# Side-chain changes in a minibinder against an ArsR-type protein

The target was an HTH arsR-type domain-containing protein, from a family of helix-turn-helix transcriptional regulators. Its binding site was a largely helical surface formed by segments near both ends of the chain, with a mixture of nonpolar and charged side chains.

Target sequence: MDQVEIFKALSNKTRLQILNWLKDPDLNFPEQKQHANFDHGVCVGQIQVKAGLTQSTVSEYLSTLQRAGLVKSTRVGQWTYYQRNEEAFDALSKIIQTDI

Starting binder, 85 residues in four helices: DEESEEENEELIDEIMDEGEVPFEEVLDKLKKGKESEISSSTLSKLIAYLDYLIQLFFESDFDDIKSIARALKKLRKKLRKALNR

All structures and binding effects described here were computed, and none was measured. Each mutant was made from the current lead, the best design up to that point, and compared with it. Residues belong to the binder unless marked as the target's.

## Helices 3 and 4

Y49W/Y52F replaced two helix 3 tyrosines. Y49 had hydrogen-bonded to target S11 and the target F7 backbone, and Y52 to the target S11 backbone. The predicted interface was about as good as that of the starting design. W49 lay against target F7 and still bonded to target S11, while F52 rested on that serine. Packing may have offset the lost backbone bonds, and the starting design remained the lead.

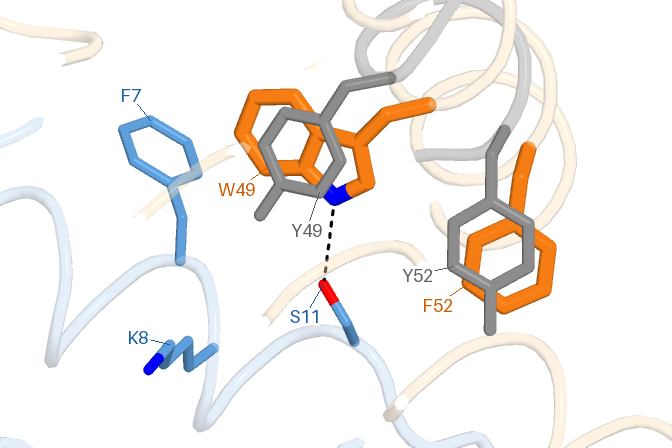
Y49W/Y52F beside target F7, K8 and S11, with old side chains gray, new ones orange and target residues blue. Here and below, any dashes link polar atoms that lie close in one sampled model; a bond that most other predictions lack is treated as absent in the text.

I65Y/K78A changed two helix 4 residues: I65 had grazed target L16 and F89, and K78 had bonded to the target I100 backbone. The pair probably made no difference to predicted binding and was not kept. Neither new residue held a steady contact, suggesting that the old contacts contributed little in this design.

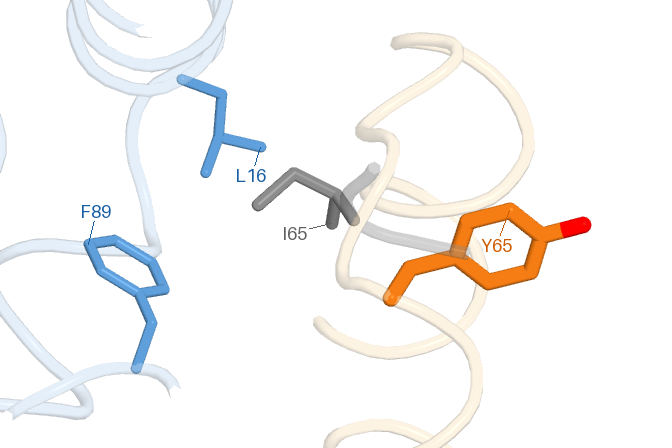
I65Y with target L16 and F89.

L75K put a charge in place of a leucine resting on target I100. Computed against the current lead, the outcome was flat, and leucine stayed. The lysine only brushed target I100, so close packing there appeared dispensable.

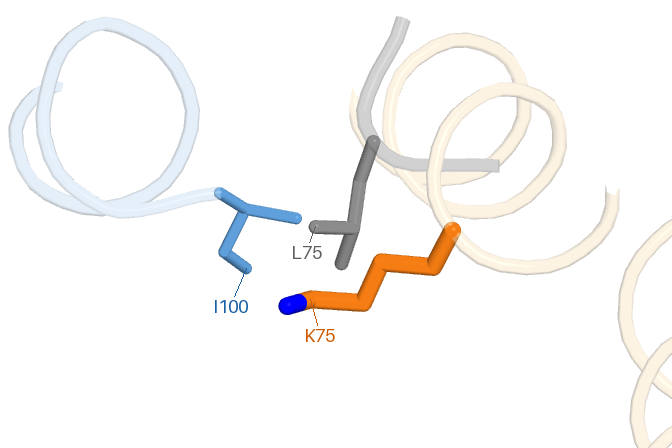
L75K with target I100.

## Helix 1 and the neighboring helices

D13E/Y49I lengthened the acid paired with target K8 and removed the tyrosine bonded to target F7 and S11. The predicted interface was far better, and this mutant became the current lead. E13 kept the salt bridge and also lay along target K8, whereas I49 made no steady contact. Elsewhere, E5 reached target N12 and K13, and I12 met target F7. The longer acid, the smaller residue at 49 or both may have let helix 1 settle more closely.

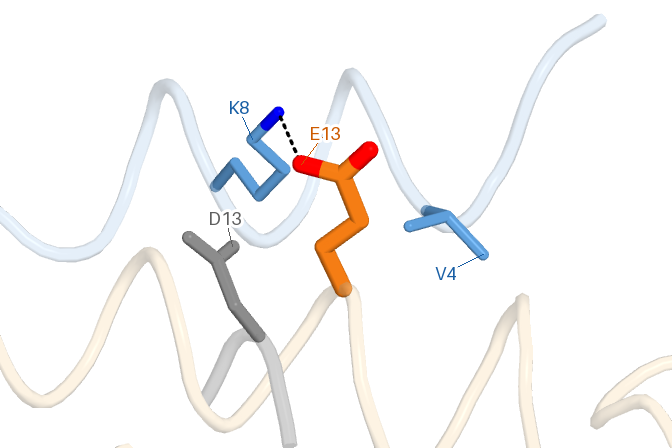
D13E with target V4 and K8.

M16V/L30A shortened a methionine that touched target F7 and a helix 2 leucine with no steady target contact. The pair greatly impaired predicted binding and was discarded. V16 touched target V4 instead, and E5 lost target N12 and K13. Helix 1 may have shifted, although this mutant could not show which change was responsible.

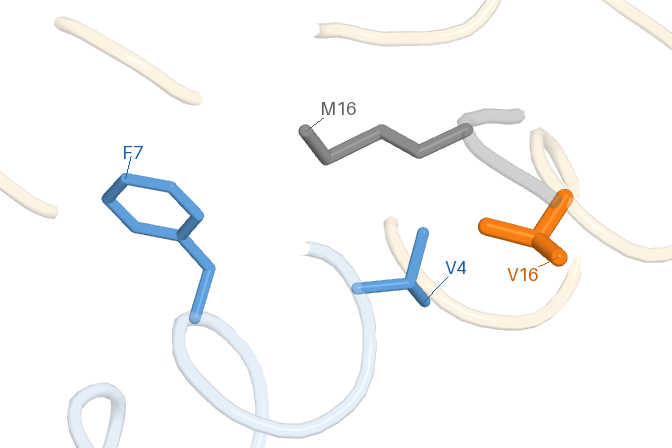
M16V with target V4 and F7.

I12A/D17N trimmed an isoleucine lying against target F7 and K8 and neutralized an aspartate beside target V4. The computed outcome was strongly negative, and neither change was kept. A12 lost contact, and although N17 hydrogen-bonded to target K8, E13 lost its salt bridge to that lysine. Reduced nonpolar burial and weaker charge pairing were both plausible causes.

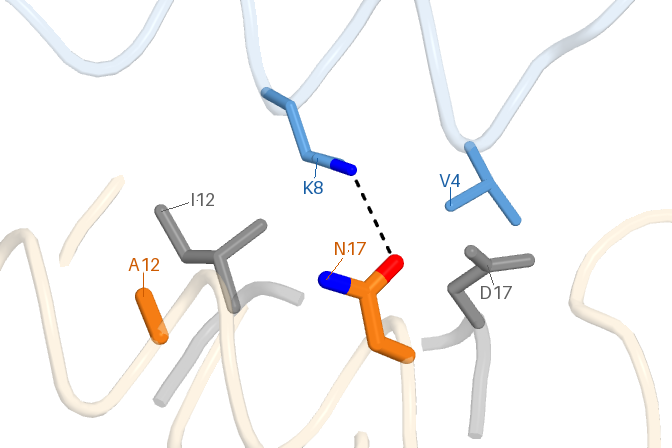
I12A/D17N with target V4 and K8, the old binder superimposed on the new pose.

K31M removed the charge from a helix 2 lysine that lightly touched target D99. The modelled interface was far worse than that of the current lead, so lysine stayed. M31 also grazed target D99, while I12 lost target F7 and L72 lost target I96. Attraction to the acidic target residue may have mattered even without close contact.

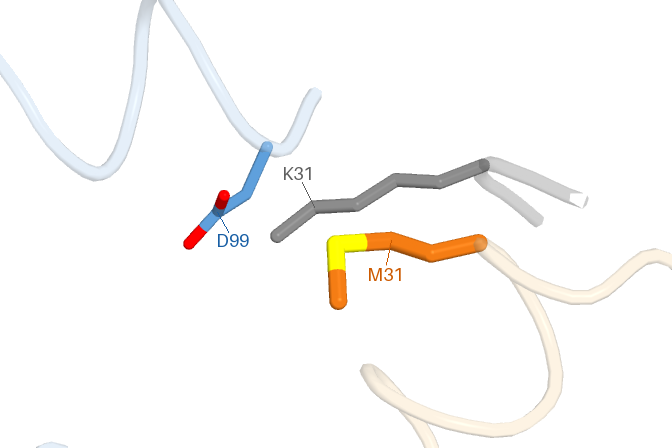
K31M with target D99.

E9D/D17N shortened the glutamate paired with target R15 and neutralized the aspartate beside target V4. The pair was predicted to impair binding greatly and was dropped. D9 kept the salt bridge and touched target K8, but N17 scarcely reached target V4, and I12 lost target K8. The shorter acid may have pulled helix 1 out of place, or the charge at 17 may have been needed.

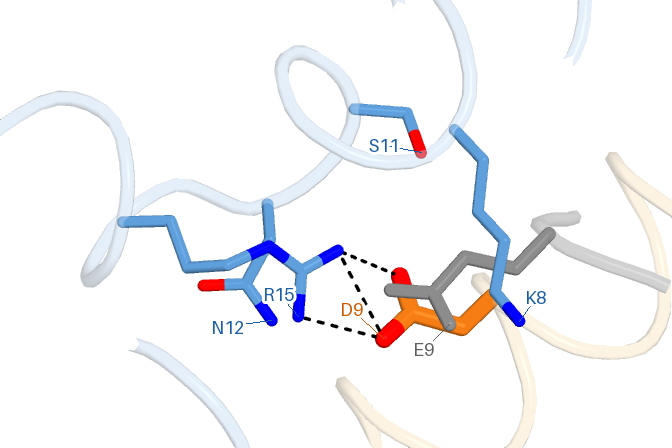
E9D with target K8, S11, N12 and R15.

## The loop before helix 4, and helix 2

F62M/A71G changed a loop phenylalanine lying on target L16, L19 and N20, and a helix 4 alanine touching target I96 and Q97. Computed against the current lead, the outcome was positive, and both changes were carried forward. M62 covered the same three residues, G71 only skimmed target I96 and I100, and F57 gained target F7. A flexible methionine or the room left by glycine may have eased the fit, but their effects were not separated.

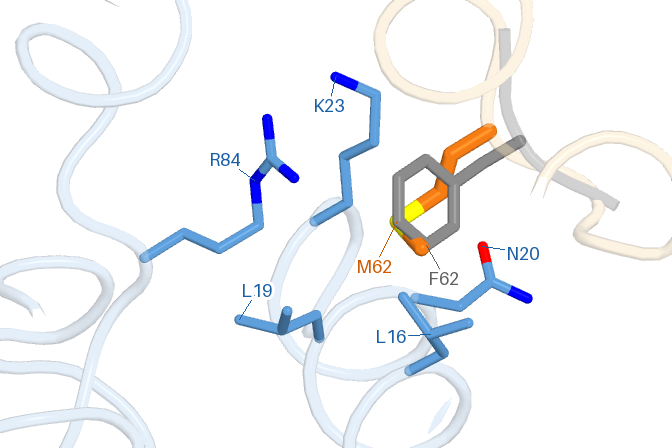
F62M with target L16, L19, N20, K23 and R84.

L30A alone shortened a leucine that had no steady target contact. The predicted interface was better, making this mutant the current lead. A30 made no steady contact either, but L27 reached target I96. K31 traded a salt bridge with target D99 for a bond to the target I95 backbone and contact with target I100. The effect was probably indirect, with the smaller residue allowing helix 2 to move toward the target's C-terminal segment.

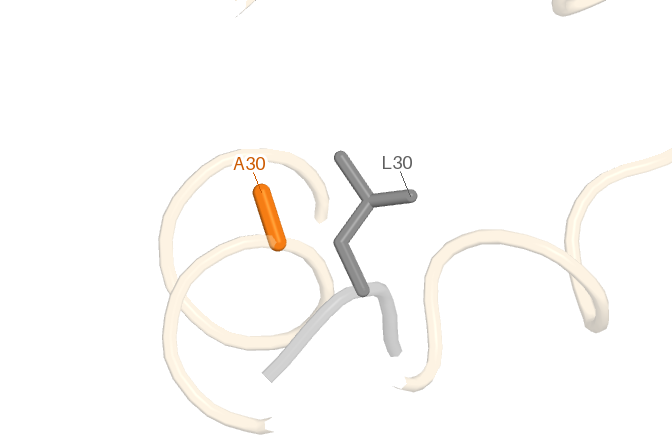
L30A, with no target residue near enough to be drawn.

F23L replaced a helix 2 ring that lay against target F7. The change probably impaired binding in the model and was not kept. L23 touched target Q3 and F7, but I12 lost target F7 and K31 lost its bond to target I95. The broader ring may have supported this nonpolar cluster better.

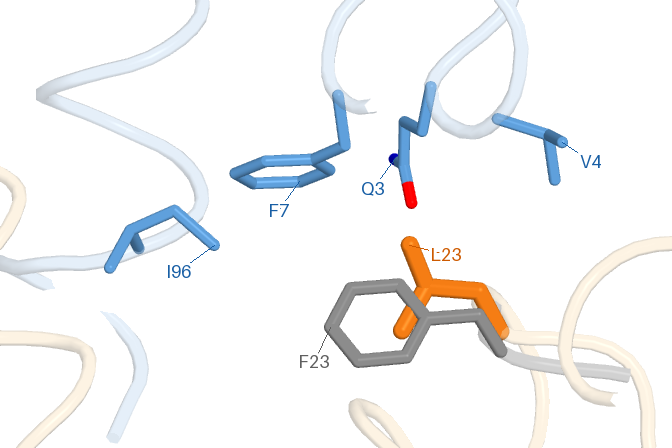
F23L with target Q3, V4, F7 and I96.

## Around the target's first helix and C-terminus

D17N/I49Y neutralized the aspartate touching target V4 and restored tyrosine where isoleucine made no steady contact. The computed result was strongly negative, and the lead was unchanged. N17 only grazed target V4, Y49 only grazed target F7 and S11, and I12 lost target F7. Crowding by the ring or loss of the charge could have been responsible.

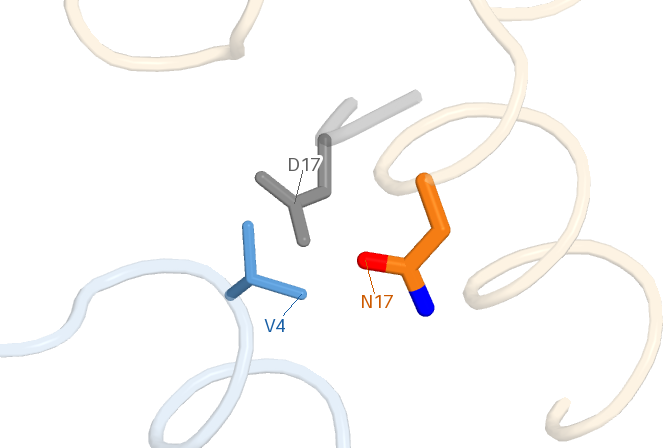
D17N with target V4.

L53F enlarged a helix 3 leucine in contact with target F7 and S11. The predicted interface was about equal to that of the current lead, and leucine was retained. F53 held the same partners, while M16 gained target F7 and I12 lost it. The ring seemed to redistribute packing without improving it.

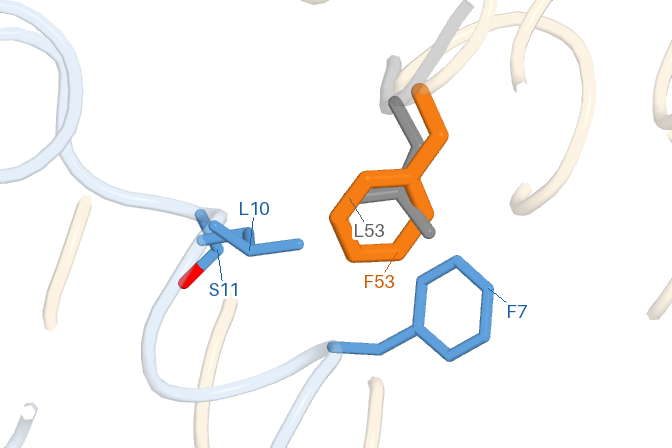
L53F with target F7, L10 and S11.

M16V/K31M changed the methionine on target V4 and the lysine that bonded to the target I95 backbone and touched target D99 and I100. The pair greatly impaired predicted binding and was discarded. Both new residues kept the packing partners, but methionine could not donate the hydrogen bond, and E5 lost target N12 and K13. Either change could have contributed, and K31M had already fared poorly alone.

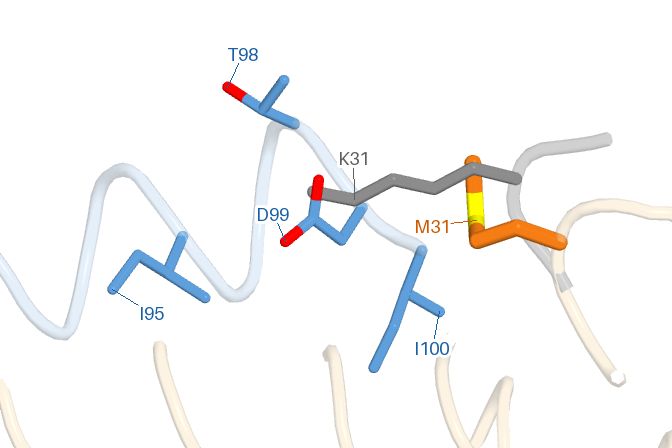
K31M with target I95, T98, D99 and I100.

I49Y/K78R replaced the isoleucine that lacked steady contact and a lysine resting on target I100. Computed against the current lead, the outcome was strongly negative, and neither was adopted. Y49 hydrogen-bonded to target S11, and R78 scarcely met target I100. I12, E13 and D17 lost their packing against target F7, K8 and V4, respectively. This suggested that tyrosine held helix 1 away, although an effect of R78 could not be excluded.

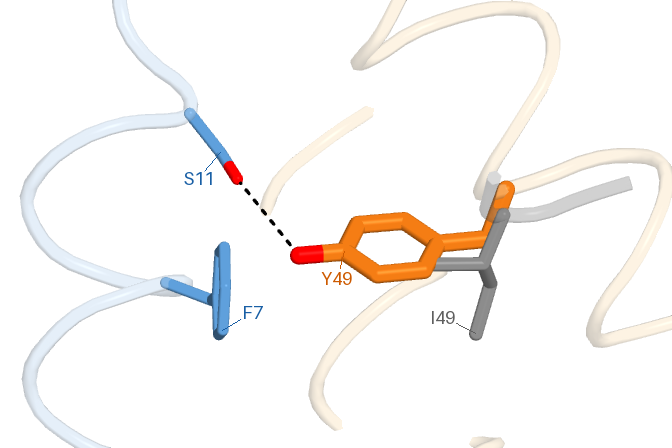
I49Y with target F7 and S11.

M16V alone shortened the methionine lying against target V4. The modelled interface was far worse than that of the current lead, so methionine stayed. V16 still touched target V4, but D17 lost it and I12 lost target F7. Valine is short, β-branched and less suited to helices, so it may have disturbed the seating of helix 1, consistent with both earlier mutants containing it.

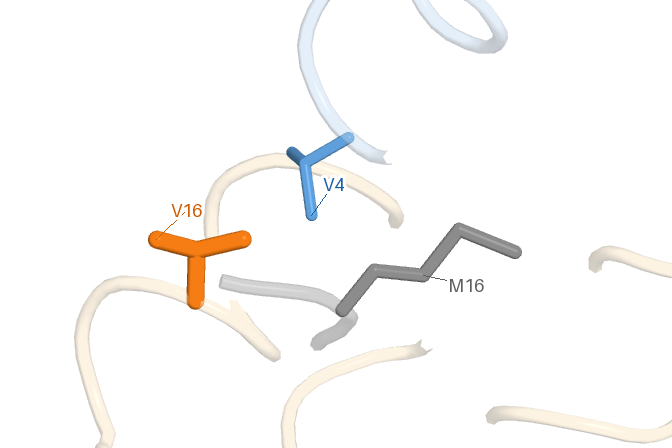
M16V with target V4, the old binder superimposed on the new pose.

## Helix 4 and the end of helix 3

K74R changed a lysine that just reached target I100. It probably made no difference to predicted binding and was not kept. R74 formed a hydrogen bond to the target Q97 backbone. Such a bond may add little at the edge of an interface, where water competes for it.

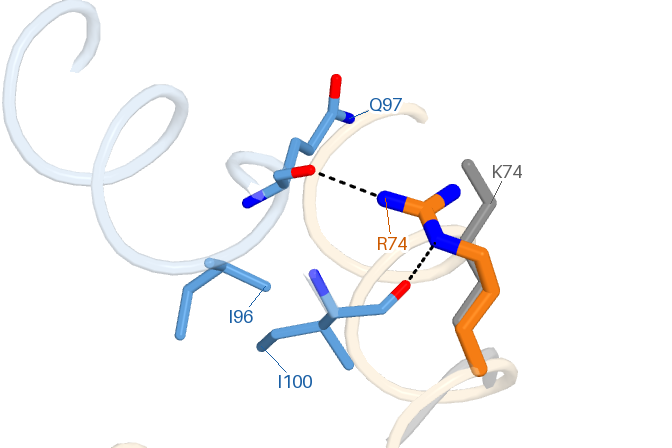
K74R with target I96, Q97 and I100.

F57G removed a ring seated against target F7 and L10. The computed outcome was negative, and phenylalanine stayed. G57 made no steady contact, and M16 lost target V4. Glycine probably left a gap over the nonpolar patch and may also have loosened helix 3.

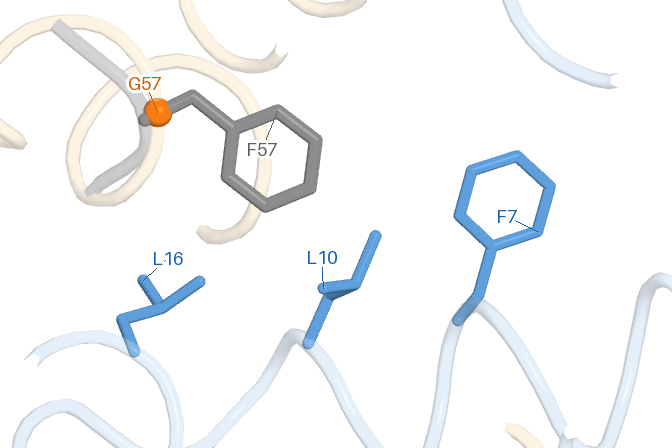
F57G with target F7, L10 and L16.

F57L/S67E replaced the same ring on target F7 and L10, together with a serine hydrogen-bonded to target Q97. The predicted interface was about equal to that of the current lead, which was retained. L57 contacted target L10 and L16, and E67 preserved the bonds to target Q97. Set beside the glycine result, this suggested that position 57 needed nonpolar bulk but not necessarily a ring.

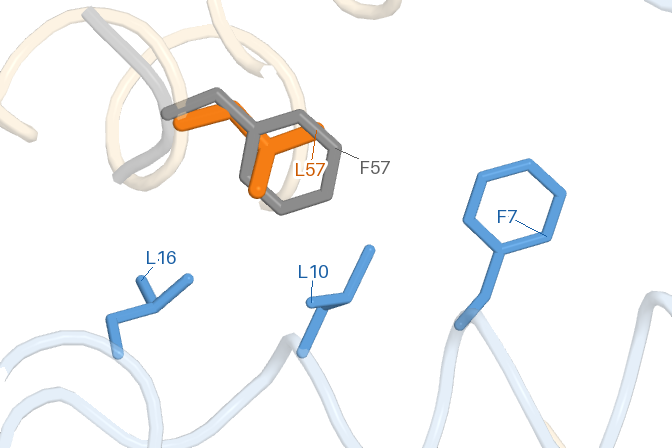
F57L with target F7, L10 and L16.

## The whole interface

The best design was the lead established by L30A, which carried D13E/L30A/Y49I/F62M/A71G. Its predicted binding was far better than that of the starting design, and its interface was modelled with confidence.

Final sequence: DEESEEENEELIEEIMDEGEVPFEEVLDKAKKGKESEISSSTLSKLIAILDYLIQLFFESDMDDIKSIARGLKKLRKKLRKALNR

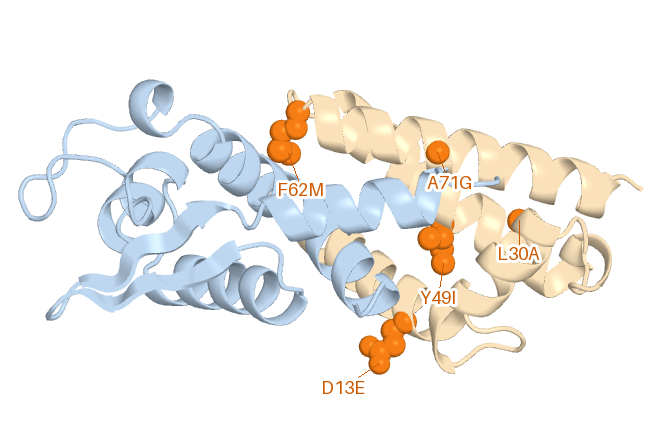
The final complex, with the target pale blue, the binder pale orange and side chains that differ from the start as orange spheres.

The predictions favored a nonpolar core around target F7, supplied by I12, F23, L53, F57 and L72. Position 23 preferred phenylalanine to leucine, whereas 53 and 57 appeared to accept either. M62 extended the packing to target L16 and L19, and L27, I65 and I68 covered the target's C-terminal helix.

Along helix 1, the favored design had glutamates at 9 and 13 facing target R15 and K8, with methionine at 16 and aspartate at 17 beside target V4. Lysine was favored at 31, near target D99. Residues without steady target contacts also appeared to matter: alanine at 30 helped alone, and isoleucine at 49 was part of the largest gain.

The predictions argued against valine at 16, methionine at 31 and glycine at 57. Aspartate at 9, alanine at 12, asparagine at 17 and a return to tyrosine at 49 were also disfavored, though only in paired changes. Overall, they favored side chains that kept helix 1 seated against the target over ones that merely added a hydrogen bond.